Engineer: A loop histidine, the residue on which HPr proteins carry their phosphoryl group, marks this site. The target is an HPr family phosphocarrier protein from Ferrimonas, and the binder is a nanobody, numbered sequentially.

Target: MATRDVTIAAPYGLHTRPAAVLVRQAQRYDADIILHCDGEQANCKSLFKLQMLNLCHGSTVTIEATGDDADLALRELTKLLKELR

Starting nanobody: QVQLVESGGGLVQPGGSLRLSCAASGFSISGYDMNWYRQVPGQGLEWVTSIDVEGFILYADSVKGRFTVSRDNPKSTVSLQMNSLKPEDTGVYYCMALPYYPSRSYHWGQGTQVTVSS

The two are predicted to dock like this:
């Protein structure tokens, strides 16, 4: 299990379009990937669960990955979250 | 005071069509991503489609090409045209408003039943 903290850079938060991009990229990895924010969590491969977190611009989230490609997944998804608009 | 109300559900045979409507009162949908979810018997909520504040649309693979979502911000309504319905589309359909603004609540409707049965 590995974790990283990321601040949501998207100007309007991780609303529907950027959340869908994150979901599709997360689905490319075998690792289980969980986002944590404010004591709530969501499977990064589920758009429904991510939308329920209501991630705003400037929110800090913790990405947790477990599996063979967890380190790669964390690196790539962290970069993605910094680039999403 | 603040409400989302779904309507237009019903019983339809396979291959038929239904048009769902979601009307907001007490707030404007213009600052919200609008979503349709469904509760399918025997499982949790399944995402169906979304239309964001800019009008960008996403569909679940299972409904793409058969369902069409639209929004009318001046009327505070969202519509879901469902064509070529299958028994697998049976469920309670919920409209959900997801805000852009920090700390604002999302809103759910009460749901409308769609039953596709031969």
């Amino acid at each position: 299990m590995a974790t990283r903290d990321v601040t949501i850079a998207a100007p309007y938060g991780l609303h529907t379009r950027p959340a869908a991009v994150l979901v599709r990229q997360a689905q490319r990895y075998d690792a289980d990937i969980i986002l944590h924010c404010d004591g709530e969590q969501a499977n990064c491969k589920s758009l429904f669960k991510l939308q329920m977190l209501n991630l705003c611009h400037g929110s800090t989230v913790t990405i947790e990955a477990t599996g063979d490609d967890a380190d790669l997944a964390l690196r790539e998804l962290t970069k993605l979250l910094k680039e999403l608009r | 005071q603040v409400q989302l109300v779904e309507s237009g559900g019903g019983l339809v045979q396979p291959g038929g069509s239904l048009r769902l409507s979601c009307a907001a009162s007490g707030f404007s949908i213009s600052g919200y991503d609008m979503n349709w979810y469904r509760q399918v018997p025997g499982q949790g909520l399944e995402w169906v489609t979304s239309i964001d504040v800019e009008g960008f649309i996403l569909y679940a693979d299972s409904v793409k090409g058969r369902f069409t979502v639209s929004r009318d911000n001046p009327k505070s309504t969202v519509s879901l045209q469902m064509n070529s319905l299958k028994p697998e589309d049976t469920g309670v359909y919920y409209c959900m408003a997801l805000p852009y603004y920090p700390s604002r609540s999302y809103h759910w409707g009460q749901g409308t039943q769609v039953t596709v049965s031969s």

Analyst: The structures and the changes in binding all come from computation, not measurement. Each candidate is built on the best design so far, the template, and compared with it.

Engineer: Take S50->R with Y100->F. In CDR2, S50 grazes the target's T16 and Q51; in CDR3, Y100 rests against its Y12 and H15. What happens?

Analyst: The candidate is expected to be a weaker binder. It has no reliable pose; arginine may crowd a tight space, but either substitution could be responsible.

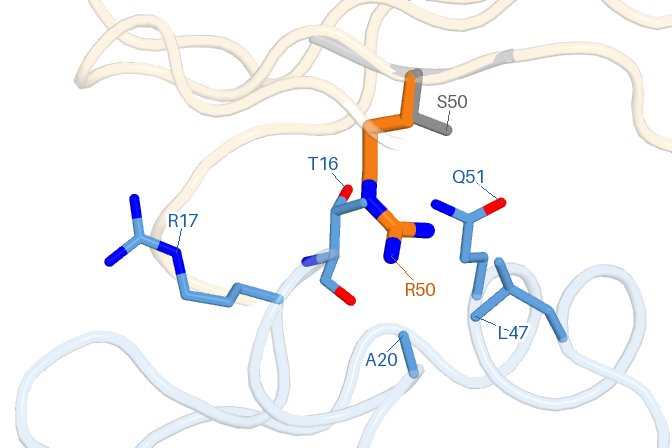
S50->R laid onto the template's pose, with the old side chain gray, the new one orange, and target T16, R17, A20, L47 and Q51 blue. In every panel, a dashed line is a polar contact in that particular model; only those that persist from model to model count as bonds in the text.

Engineer: What about Y100->V with Y106->V? These CDR3 rings cover the target's Y12 and H15, and its M52, respectively.

Analyst: Predicted binding is about unchanged, so the template stays. V100 still meets target H15, while V106 has no lasting contact. Neither ring seems indispensable.

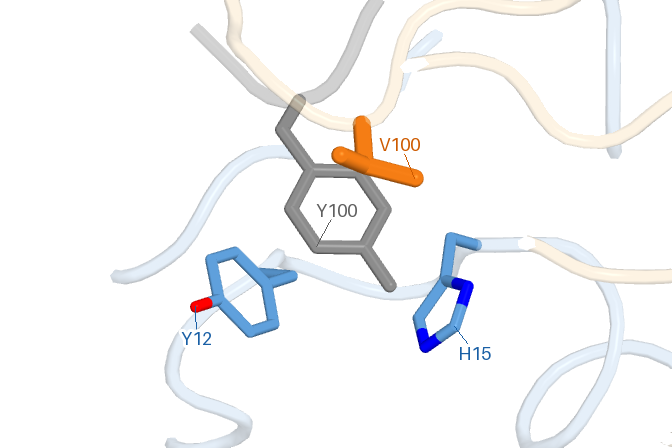
Y100->V with target Y12 and H15.

Engineer: And N35->D with S50->K? N35 in CDR1 hydrogen-bonds to target Q51, which S50 brushes.

Analyst: Together they are predicted to destabilize the complex, and the pose is uncertain. Burying charges beside a neutral glutamine may be costly.

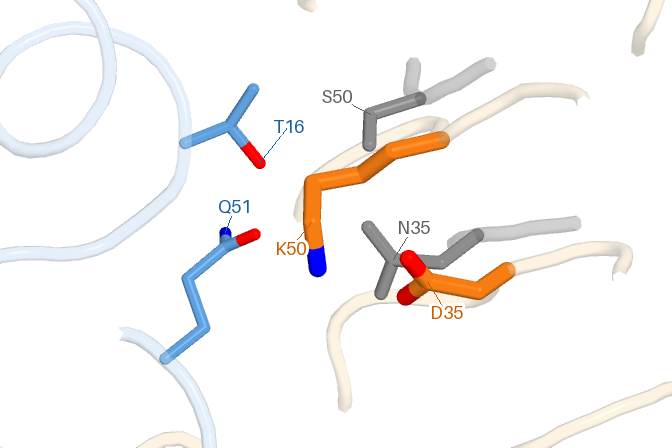
S50->K and N35->D with target T16 and Q51.

Engineer: D33 in CDR1 hydrogen-bonds to target T16, and P102 in CDR3 leans on target C56. How do D33->G and P102->R fare?

Analyst: The complex is predicted to be about as stable, and neither is kept. G33 loses its hold, but R102 touches target C56 and hydrogen-bonds to target S59. The binder's S50 also bonds to target Q51, and its F56 reaches target T16, so gains may offset losses.

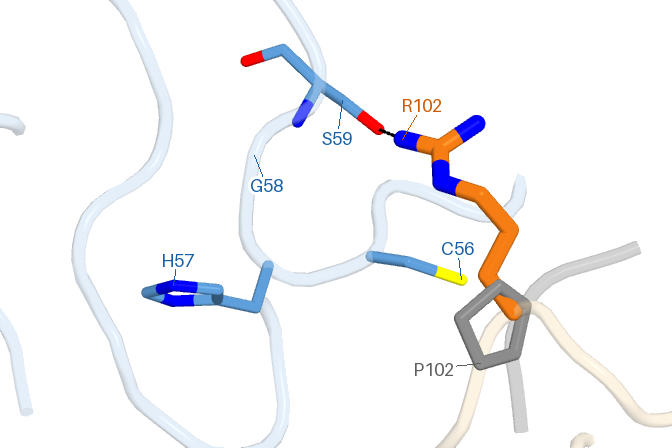
P102->R with target C56, H57, G58 and S59.

Engineer: Suppose Y100->E and Y106->S replace the rings lying on target Y12, H15 and M52.

Analyst: A weaker binder is expected, with no dependable pose. Since valines are tolerated at both positions, the polarity of this pair is a plausible cause.

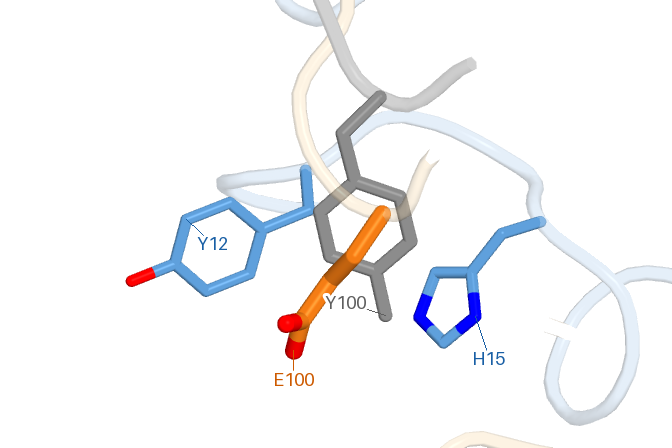
Y100->E with target Y12 and H15.

Engineer: D52 in CDR2 forms a salt bridge with target R17, and Y106 meets target M52. What of D52->K with Y106->R?

Analyst: The pair is predicted to destabilize the complex. New contacts are uncertain, though lysine would plausibly repel the target's arginine. The effect of Y106->R cannot be separated.

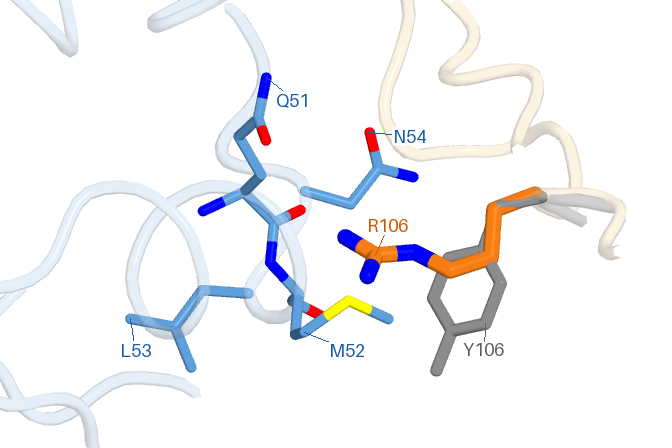
Y106->R laid onto the template's pose, with target Q51, M52, L53 and N54.

Engineer: And F56->Y alone, where the CDR2 ring lies against target R17?

Analyst: It is expected to bind about equally well, leaving the template as it is. Tyrosine lies against the same arginine, so its hydroxyl apparently adds little.

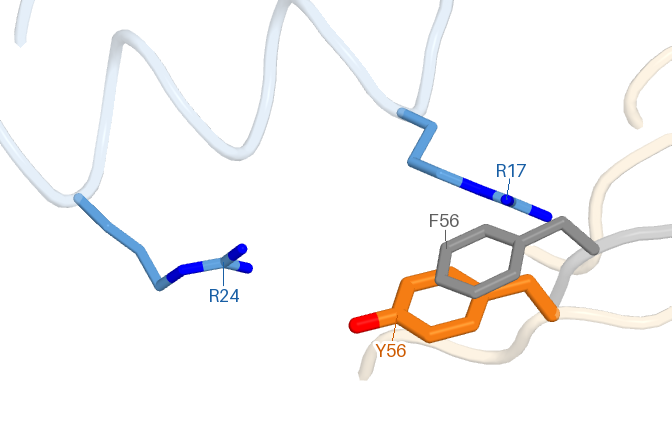
F56->Y with target R17 and R24.

Engineer: How about D52->F with Y100->F, changing the salt bridge partner of target R17 and the ring on target Y12 and H15?

Analyst: This is expected to be a weaker binder, and no clear pose emerges. Losing the acid is a likely cost, although Y100->F may contribute.

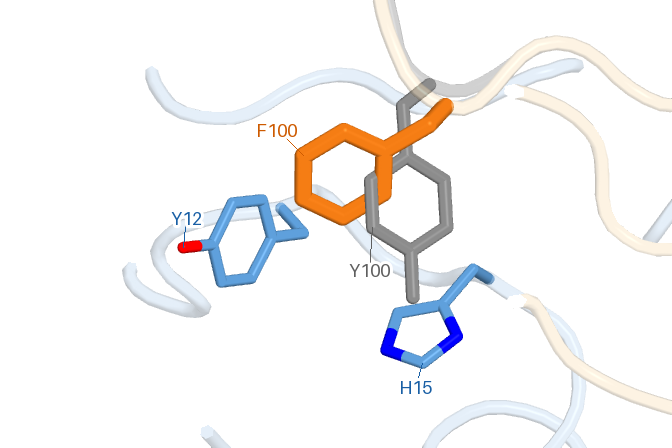
Y100->F laid onto the template's pose, with target Y12 and H15.

Engineer: Now F56->Y comes with Y106->K. The old rings touch target R17 and M52, respectively.

Analyst: These are predicted to stabilize the complex, and both enter the template. Y56 stays on target R17, while K106 keeps contact with target M52 and adds a hydrogen bond to target N54. Since F56->Y alone changes little, lysine probably supplies the gain: its hydrocarbon stem suits methionine, and its amine can bond to asparagine.

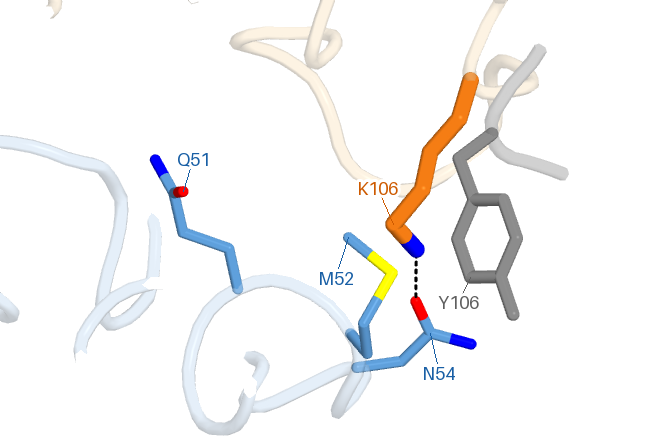
Y106->K with target Q51, M52 and N54.

Engineer: What follows from D52->Y with P99->N? D52 pairs with target R17, and P99 in CDR3 only skims target H15.

Analyst: The candidate is expected to be a much weaker binder, without a trustworthy pose. Removing the salt bridge and freeing a proline-constrained loop could both matter.

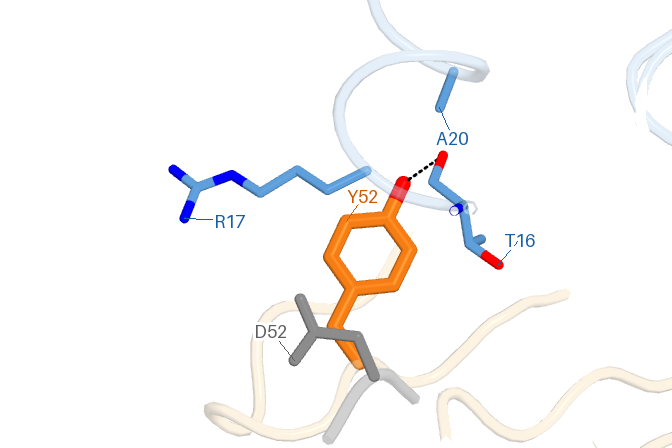
D52->Y with target T16, R17 and A20.

Engineer: And S50->A, given serine's light contact with target T16 and Q51?

Analyst: Removing that hydroxyl is predicted to destabilize the complex. No reliable pose shows why, but a preference for a small polar residue would also fit the arginine and lysine candidates.

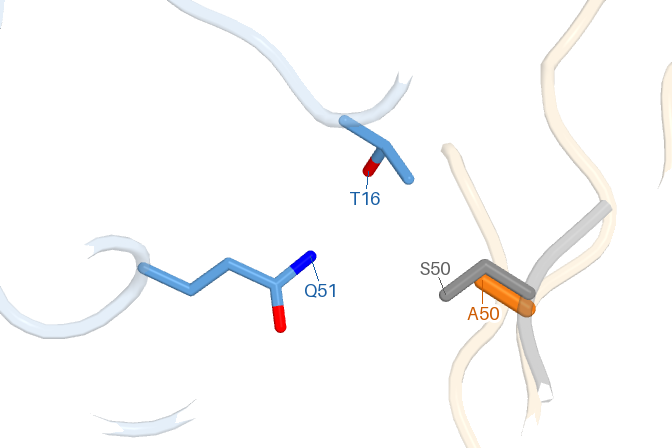
S50->A with target T16 and Q51.

Engineer: D52->E lengthens the acid that pairs with target R17. What does that do?

Analyst: It is expected to make a stronger binder, which becomes the template. E52 keeps the salt bridge, hydrogen-bonds to the backbone of target R17, and nestles against both that residue and T16. The binder's L58 also reaches the arginine, while its E54 loses a salt bridge there. The extra reach probably lets one acid fit more closely.

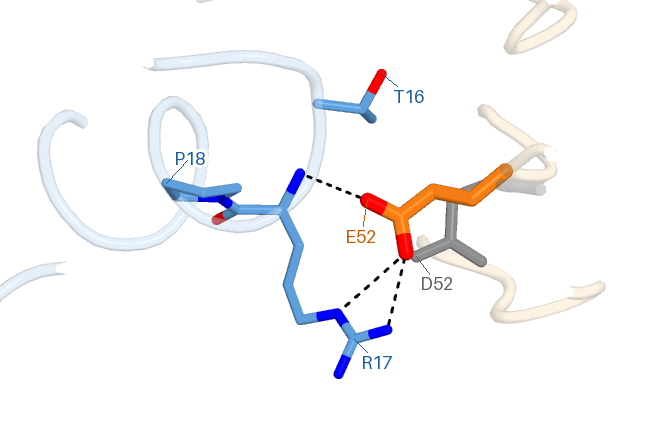
D52->E with target T16, R17 and P18.

Engineer: Consider E52->D with P99->L. E52 holds target T16 and R17, while P99 hardly meets target H15.

Analyst: The combination is predicted to destabilize the complex greatly. D52 keeps only the salt bridge, and L99 has no lasting contact. The binder's L58, Y100 and P102 lose target R17, Y12 and C56, respectively, although its E54, Y101 and R104 gain contacts. Shortening the acid probably costs something, but the substitutions are not separated here.

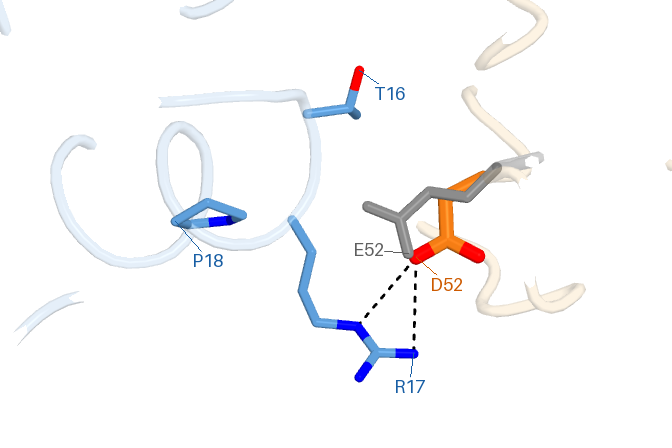
E52->D with target T16, R17 and P18.

Engineer: What about Y100->G? The ring touches target Y12 and H15, and its backbone hydrogen-bonds to that histidine.

Analyst: A weaker binder is expected. G100 merely grazes target Y12, and the binder's L58 slips off target R17. Given the earlier valine candidate, some nonpolar bulk against the histidine seems useful.

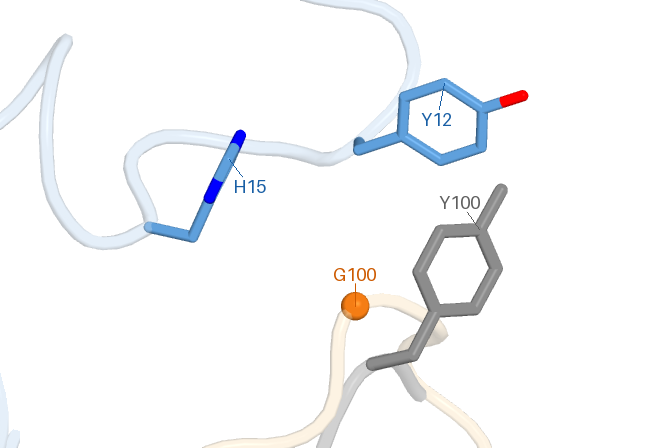
Y100->G with target Y12 and H15.

Engineer: How do S28->T and P102->D fare? S28 in CDR1 has no persistent target contact, and P102 rests on target C56.

Analyst: They are predicted to stabilize the complex, and both join the template. Neither new residue steadily touches the target, so the contacts do not explain the gain or show which substitution matters.

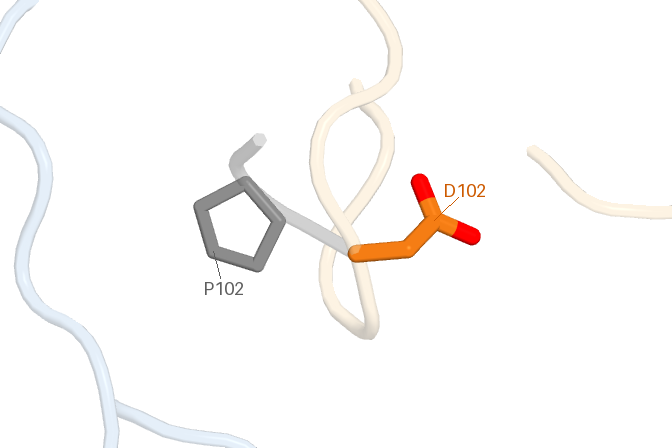
P102->D, with the old binder laid onto the new pose and no target residue close enough to draw.

Engineer: And P99->L alone? In this template the proline makes no steady contact with the target.

Analyst: The candidate is expected to be a stronger binder and becomes the template. L99 has no lasting contact either, but the binder's L58 gains target A20, its R104 meets target N54, and its K106 hydrogen-bonds to the backbone of target Q51, which binder L98 releases. Removing proline may let CDR3 settle differently. The earlier loss with P99->L may therefore reflect E52->D or the different template.

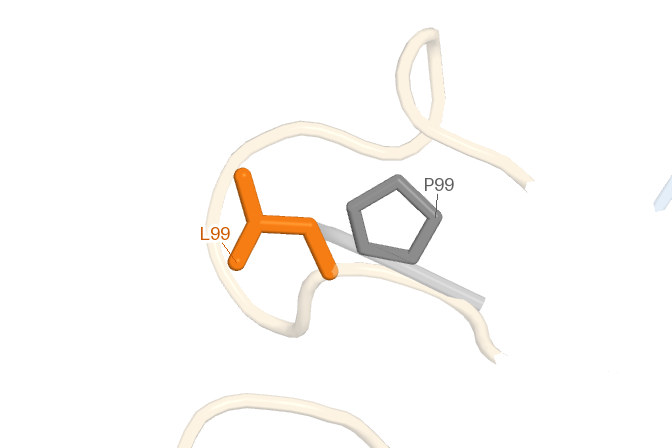
P99->L, with no target residue close enough to draw.

Engineer: Which design comes out best overall?

Analyst: The one carrying S28->T, D52->E, F56->Y, P99->L, P102->D and Y106->K, which is expected to be a much stronger binder than the start and has a confidently predicted interface.

Final nanobody: QVQLVESGGGLVQPGGSLRLSCAASGFTISGYDMNWYRQVPGQGLEWVTSIEVEGYILYADSVKGRFTVSRDNPKSTVSLQMNSLKPEDTGVYYCMALLYYDSRSKHWGQGTQVTVSS

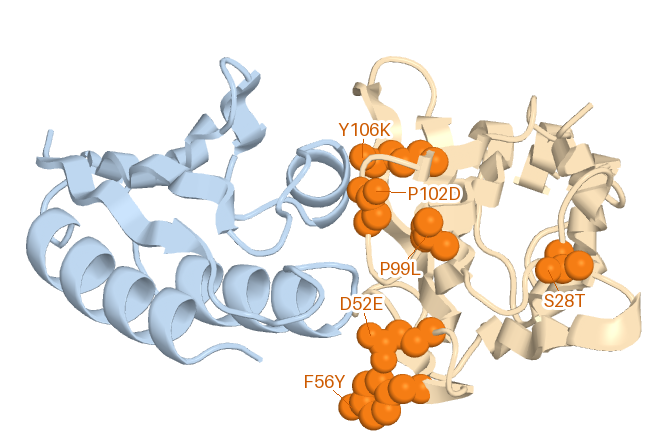
The final complex, with the target pale blue, the binder pale orange, and side chains that differ from the start as orange spheres.

Engineer: So what does this target want from a binder?

Analyst: At target R17, the predictions favor an acid at binder position 52, preferably glutamate, flanked by an aromatic ring at 56 and leucine at 58. They favor nonpolar bulk at binder position 100 against target H15, and lysine at 106 spanning target M52 and N54.

In both the starting and final models, framework Y37, L45, W47 and W108 cover the target's hydrophobic L47 and F48, while binder N35 and Y37 hydrogen-bond to target Q51, though no candidate isolates their contributions.

In the binder, the predictions favor keeping serine at 50 and avoiding glycine at 100. Candidates with a basic or aromatic residue at 52, a positive charge at 50, or an acid at 100 are also expected to be weaker binders, though each carries a second substitution.